# Substitutions in a nanobody against dihydroneopterin aldolase

The target is dihydroneopterin aldolase from Pseudomonadota, an enzyme of folate synthesis.

Target sequence: MADYTTILDGLEVAMRLGIHPHEAAPQRVRLSVWMTVDYADPPSADAIDEVLDYDFLRDGILAMAAGPGFALQETLVEAIAALCLADPRVRQVRVRSLKPDVYPDAAVGCEIVRTR

Starting nanobody: QVQLQESGGGLVAAGGSLRLSCAASGNLSRMLVAGWYRQAPGKERELVASILLNVLTEYADSVKGRFTISRDNAKNTVYLAMASLKPEDTAVYYCAAAGPSGVKTNYLEEEAYNYWGQGTQVTVSS

Predicted structure:
């Protein structure tokens, strides 16, 4: 068993996120994803089909950001986790969402871990 | 290049059910969004349902609770399960899909969709 963590770290998007009136406009959101992937053996060929496709994850998140938005950060991180877990090789996913602009001295966010 | 072909349309009595299928000739898994549109005679084409990445679904208010969109990337197919059909559901139903370049705009908008099927007729009799 080979157990790798695939990381998309610090992807910044603009999206509608939140229930408060001042949150109706797109906000800066910083997203990070850690996927624990179980390969039967370490990749033996240098080929994309042996490992996860980071472009599809990034493109999926960008599509979510271009859409109508989310009321809750929890709903957003659950959607990203579900996207990752759609690949049967992913055994565990950690997703973190941060709003860096809520406070001048702190970011606020939500993080989940989901296991297959 | 992706080509889409719908099937499963036909004549059904009011209250009945149909399942539409949309077979893709390309790799559907590379399409971020898939959806169903419909056009009744003399009307503009309207969104019926969309599915982003097997994760997020949206439905027109007129079909919510009665229709279910799904996609099976392994079978390269998008489905629309239609229940409790009404005469007002009579239309040509079109399958549509969009890849990353198309979804740079809001994927609920028709302009986001780059690939379209030829359509399948659904007729609901009173």
């Amino acid at each position: 068993m080979a157990d790798y963590t695939t990381i998309l770290d610090g992807l910044e998007v603009a999206m509608r996120l939140g229930i408060h009136p001042h949150e109706a406009a797109p906000q800066r959101v910083r997203l990070s994803v850690w996927m624990t992937v179980d390969y039967a053996d370490p990749p033996s060929a240098d080929a994309i089909d042996e490992v996860l496709d980071y472009d599809f994850l990034r493109d999926g998140i960008l599509a979510m950001a271009a859409g109508p938005g989310f009321a809750l950060q929890e709903t957003l991180v659950e959607a990203i986790a579900a996207l990752c877990l759609a690949d049967p090789r992913v055994r565990q996913v950690r997703v973190r969402s941060l709003k860096p602009d809520v406070y001048p001295d702190a970011a606020v966010g939500c993080e989940i871990v989901r296991t297959r | 290049q992706v080509q889409l072909q719908e099937s499963g349309g036909g004549l059904v009595a009011a209250g009945g059910s149909l399942r539409l299928s949309c077979a893709a000739s390309g790799n559907l898994s590379r399409m971020l969004v898939a959806g169903w549109y419909r056009q009744a005679p003399g009307k503009e084409r309207e969104l019926v349902a969309s599915i982003l990445l097997n994760v997020l679904t949206e439905y027109a208010d007129s079909v919510k609770g009665r229709f279910t969109i799904s996609r099976d990337n392994a079978k390269n197919t998008v489905y629309l399960a239609m229940a409790s059909l009404k005469p007002e559901d009579t239309a040509v139903y079109y399958c549509a899909a969009a890849g990353p370049s198309g979804v740079k705009t809001n994927y609920l908008e028709e302009e986001a969709y780059n690939y379209w099927g030829q359509g399948t007729q659904v007729t609901v009799s009173s």

The site is a largely nonpolar surface formed by target helix residues from F56 to A66, a loop carrying G67, P68 and F70, and a second helix with A79, A82 and L83. Numbering runs sequentially along each chain, without an antibody scheme.

All structures and binding changes here come from computer modelling, not measurement. Each round makes substitutions in the nanobody and compares the result with the template, the best design so far.

## Round 1: L53→F + A98→M

In CDR2, L53 rests on target F56, G60 and L83, while A98 in CDR3 makes no lasting contact. The pair is expected to enhance affinity and becomes the template. F53 lies against target F56 and L83, and M98 grazes target A63. Binder V103 gains target L62, while binder P100 loses target D59. An aromatic ring plausibly suits this hydrophobic patch, though either substitution could contribute.

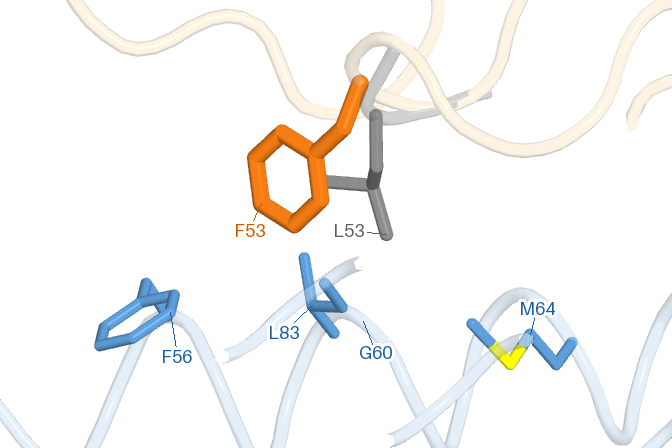
L53→F, with the old side chain in gray, the new one in orange, and target F56, G60, M64 and L83 in blue. Dashes in these pictures mark polar contacts in a single prediction; a bond that most other predictions lack is treated as absent in the text.

## Round 2: L52→Y + N106→D

L52 in CDR2 sits against target A63 and M64, and N106 in CDR3 against target A66 and G67. Predicted affinity is much lower, so the template stays. The model cannot place this variant reliably. A hydroxyl or a charge may be costly against such nonpolar residues.

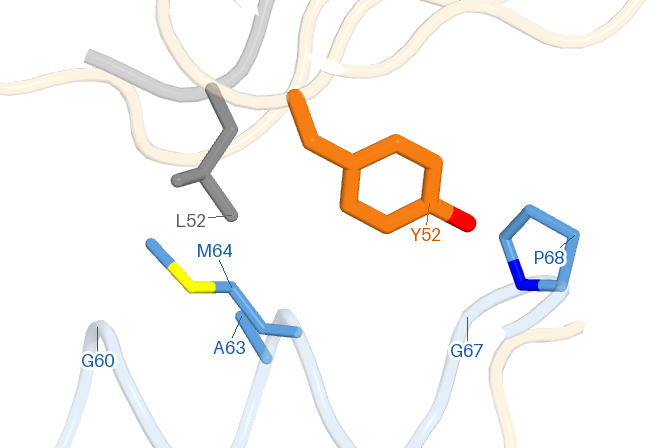
L52→Y near target G60, A63, M64, G67 and P68.

## Round 3: L32→A + V103→L

L32 in CDR1 touches target D59, and V103 in CDR3 touches target D59 and L62. This variant is predicted to bind far worse and is dropped. With no dependable binding geometry, we can only guess that shrinking one side chain and enlarging the other spoils the fit around target D59.

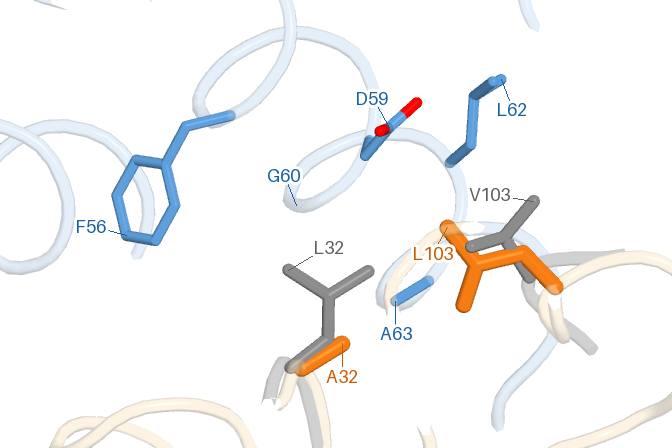
L32→A + V103→L beside target F56, D59, L62 and A63.

## Round 4: L52→I + V55→P

L52 contacts target A63 and M64, while V55, also in CDR2, meets target A79, A82 and L83. The change is expected to reduce affinity sharply and is discarded. No convincing complex emerges. Isoleucine branches close to the backbone and proline restricts it, so either could distort CDR2.

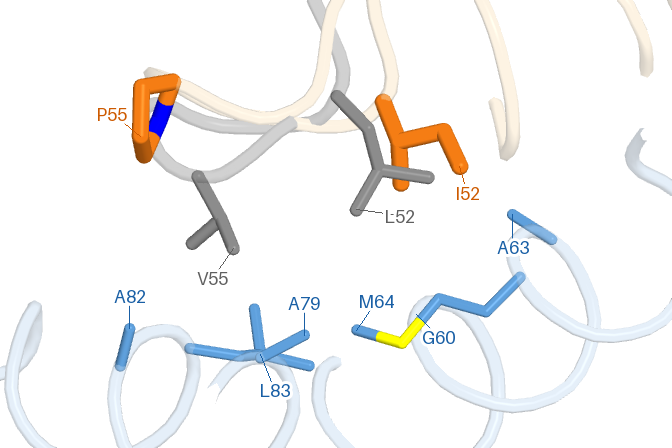
L52→I + V55→P with target A63, M64, A79, A82 and L83.

## Round 5: L52→F + L108→M

L52 covers target A63 and M64, and L108 in CDR3 leans on target P68. Predicted affinity is essentially unchanged, and the template stands. Both new residues keep these contacts, with F52 also reaching target G60. Position 52 evidently has room for a ring, which makes size alone an unlikely explanation for round 2.

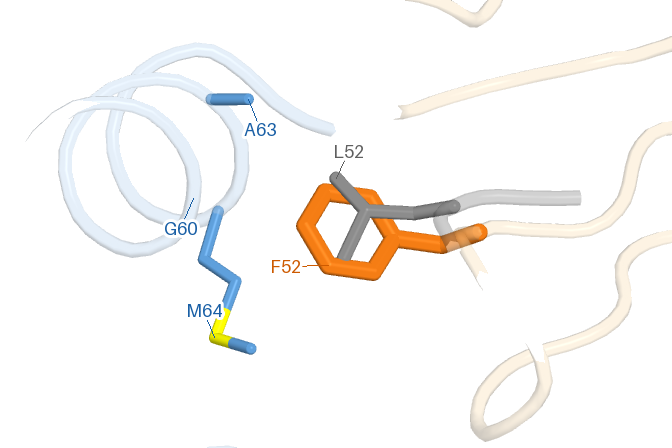
L52→F next to target G60, A63 and M64.

## Round 6: L52→Y + F53→V

These neighbors span both target helices, L52 on A63 and M64, and F53 on F56 and L83. The variant is predicted to bind much worse and is set aside. Its placement is uncertain, as with the earlier Y52 design. That casts suspicion on the hydroxyl, although losing the ring at 53 may also matter.

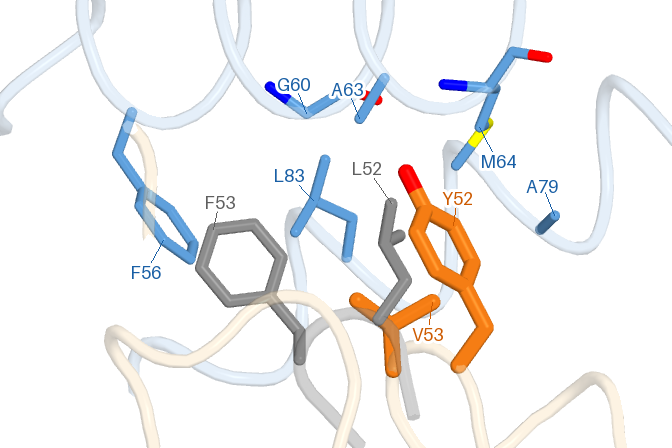
L52→Y + F53→V facing target F56, A63, M64 and L83.

## Round 7: S101→E + K104→G

In CDR3, S101 has no persistent target contact and K104 only brushes target A66. Predicted affinity is higher, and both substitutions enter the template. E101 and G104 repeat the old contact pattern, so contacts do not explain the gain. Altered charge or loop flexibility might.

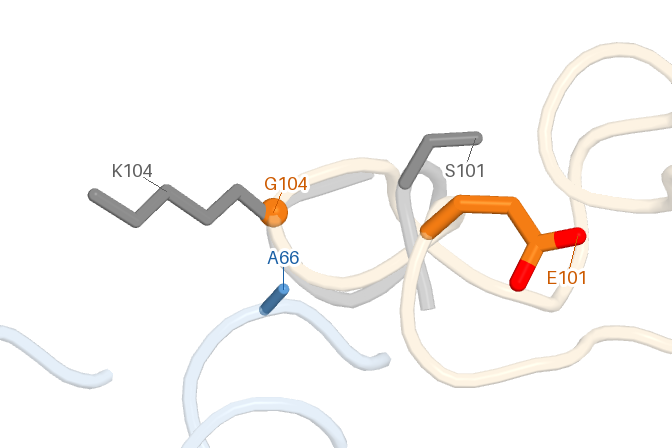
S101→E + K104→G near target A66.

## Round 8: L32→I + G102→N

L32 now lies against target F56 and D59, while G102 in CDR3 makes no regular contact. This design is predicted to bind better and becomes the template. I32 keeps only target D59, and N102 finds no steady partner. Binder L52 gains contact with target A63, while binder V55 and N106 loosen from target A79 and G67, respectively. These shifts offer no clear explanation.

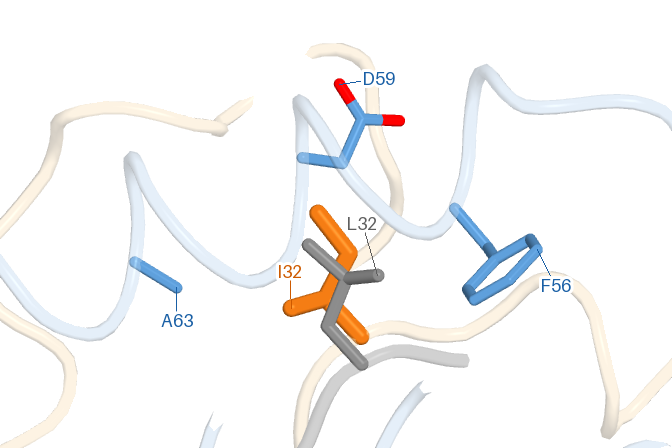
L32→I beside target F56, D59 and A63.

## Round 9: V55→L + V103→H

V55 rests against target A82 and L83, and V103 against target D59 and L62. The pair is expected to reduce affinity greatly and is not kept. L55 preserves its contacts, but H103 loses target D59. As in round 3, a larger residue at 103 may fit poorly, though neither round isolates it.

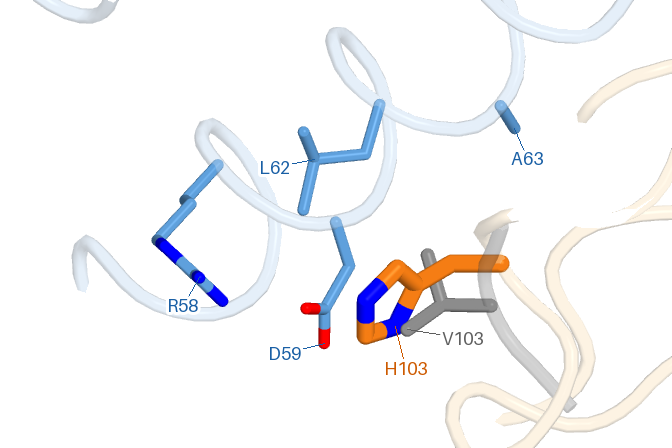
V103→H among target R58, D59, L62 and A63.

## Round 10: I32→L + F53→L

I32 touches target D59, and F53 now spans target F56, G60 and L83. With both starting leucines restored, predicted affinity is lower, so the template holds. L32 still meets target D59, but L53 retains only target L83. Reduced coverage of the hydrophobic patch is a likely cause.

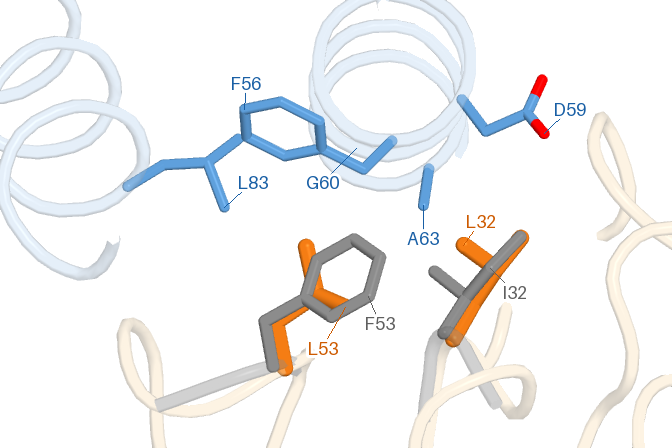
I32→L + F53→L with target F56, D59, G60 and L83.

## Round 11: F53→L + T105→G

F53 covers target F56, G60 and L83, while T105 in CDR3 skims target A66. This variant is predicted to bind far worse and is dropped. L53 again keeps only target L83, and G105 still skims target A66. New contacts from binder V55 to target A79 and binder V103 to target A63 do not compensate. A second adjacent glycine may loosen CDR3, compounding the loss of the ring.

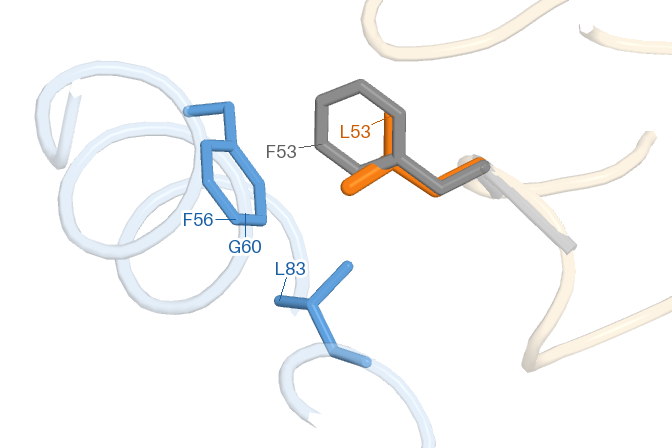
F53→L against target F56, G60 and L83.

## Round 12: F53→W + E58→Y

F53 sits on target F56, G60 and L83, and E58 in CDR2 lightly touches target P68. The substitutions are expected to reduce affinity and are not adopted. W53 keeps target F56 and L83 and hydrogen-bonds to the F56 backbone, but loses G60. Y58 has no stable contact. Binder V55, V103 and N106 all gain contacts, so a richer interface need not be favored. The larger ring may simply fit less well.

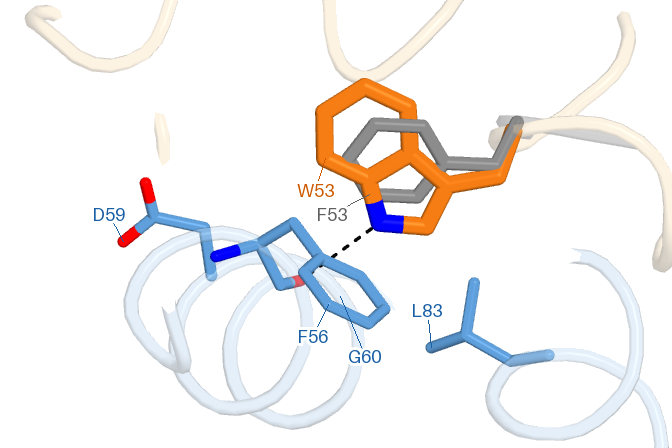
F53→W near target F56, D59, G60 and L83.

## Round 13: I32→K + F53→Y

I32 lies against target D59, and F53 against target F56, G60 and L83. Predicted affinity is far lower, leaving the template in place. Y53 preserves the ring's contacts, but K32 only grazes target D59 and A63, forming no salt bridge. Binder V103 loses target D59 and L62, while binder V55 gains target A79. Lysine may disturb the local packing, though the added hydroxyl could also cost something.

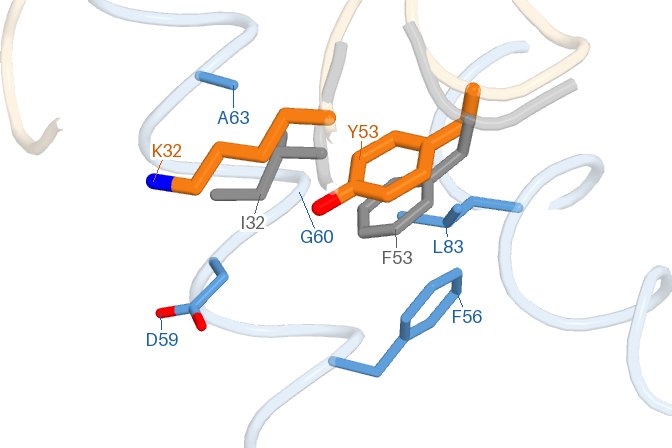
I32→K + F53→Y with target F56, D59, G60, A63 and L83.

## Round 14: L52→V + Y107→V

L52 meets target A63 and M64, and Y107 in CDR3 stretches across target A63, G67 and P68. The design is predicted to bind much worse and is discarded. The model finds no trustworthy arrangement, perhaps because two short valines cannot cover the junction of target helix and loop.

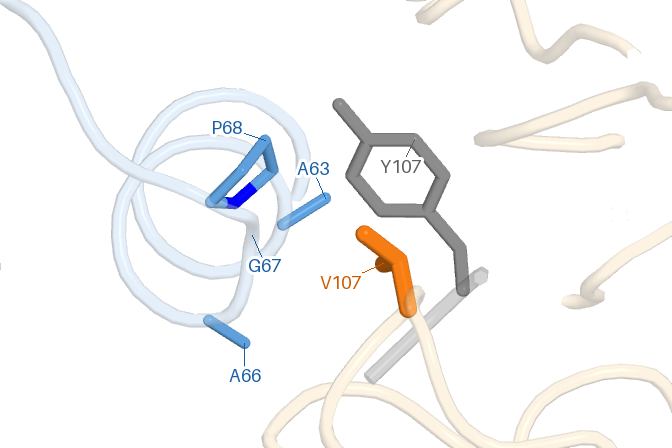
Y107→V beside target A63, A66, G67 and P68.

## Round 15: L56→V + N106→H

Binder L56 in CDR2 contacts target M64, F70 and A79, while N106 now only brushes target A66 and G67. Predicted affinity stays about level, and the template is retained. V56 keeps just target F70, whereas H106 settles against target A66, G67 and P68, and binder V103 gains target A63. Losses and gains may cancel.

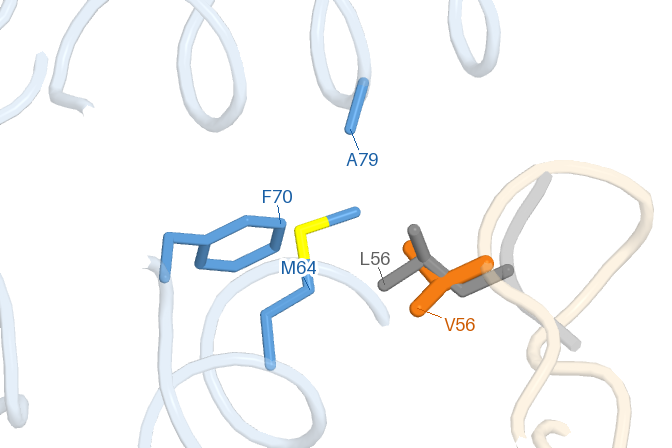
L56→V near target M64, F70 and A79.

## Round 16: F53→V + M98→A

F53 covers target F56, G60 and L83, and M98 grazes target A63. Predicted affinity is lower, so neither substitution is kept. V53 loses target G60 and A98 has no lasting contact, which may outweigh a new salt bridge from binder R30 to target D53 and added packing by binder I32 and V55. V53 still permits a defined complex here, further implicating Y52 in round 6.

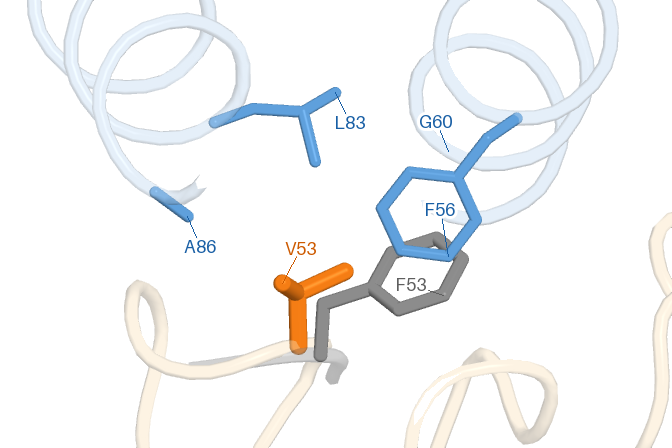
F53→V with target F56, G60, L83 and A86.

## The final design

The best design comes from round 8 and carries L32→I + L53→F + A98→M + S101→E + G102→N + K104→G. It is predicted to bind far better than the start, with a confidently modelled interface.

Final nanobody: QVQLQESGGGLVAAGGSLRLSCAASGNLSRMIVAGWYRQAPGKERELVASILFNVLTEYADSVKGRFTISRDNAKNTVYLAMASLKPEDTAVYYCAAMGPENVGTNYLEEEAYNYWGQGTQVTVSS

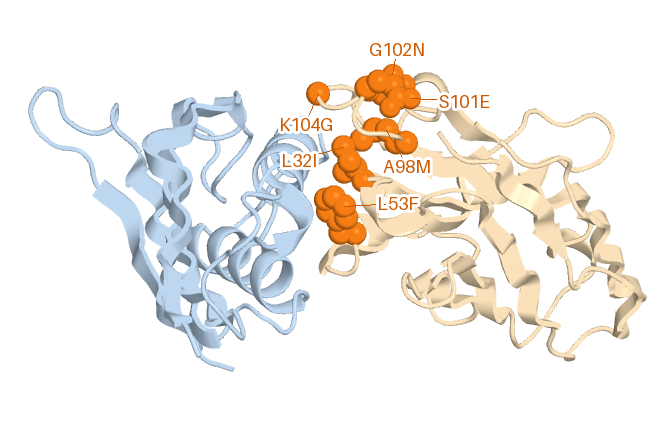
The final complex, with the target in pale blue, the binder in pale orange, and side chains that differ from the start as orange spheres.

## What the predictions favor for this target

The predictions favor a hydrophobic face built mainly from CDR2 and CDR3. Because substitutions come in pairs, each preference is an inference.

In CDR2, phenylalanine at 53 suits target F56, G60 and L83, and designs with leucine, valine, tryptophan or tyrosine there fare worse. Position 52 takes leucine or phenylalanine against target A63 and M64. Binder V55 and L56 extend the nonpolar surface over target A82, L83, M64, F70 and A79.

Around target D59 and L62, compact aliphatic residues are favored, namely binder I32 and V103. At the target's G67–P68 loop, the model favors keeping the broad ring of binder Y107, with leucine or methionine at 108. Binder M98, E101, N102 and G104 accompany predicted gains despite little direct contact.

The predictions argue against tyrosine or beta-branched residues at 52, proline at 55, alanine or lysine at 32, larger side chains at 103 and a small one at 107. They also counsel caution with glycine at 105 and aspartate at 106.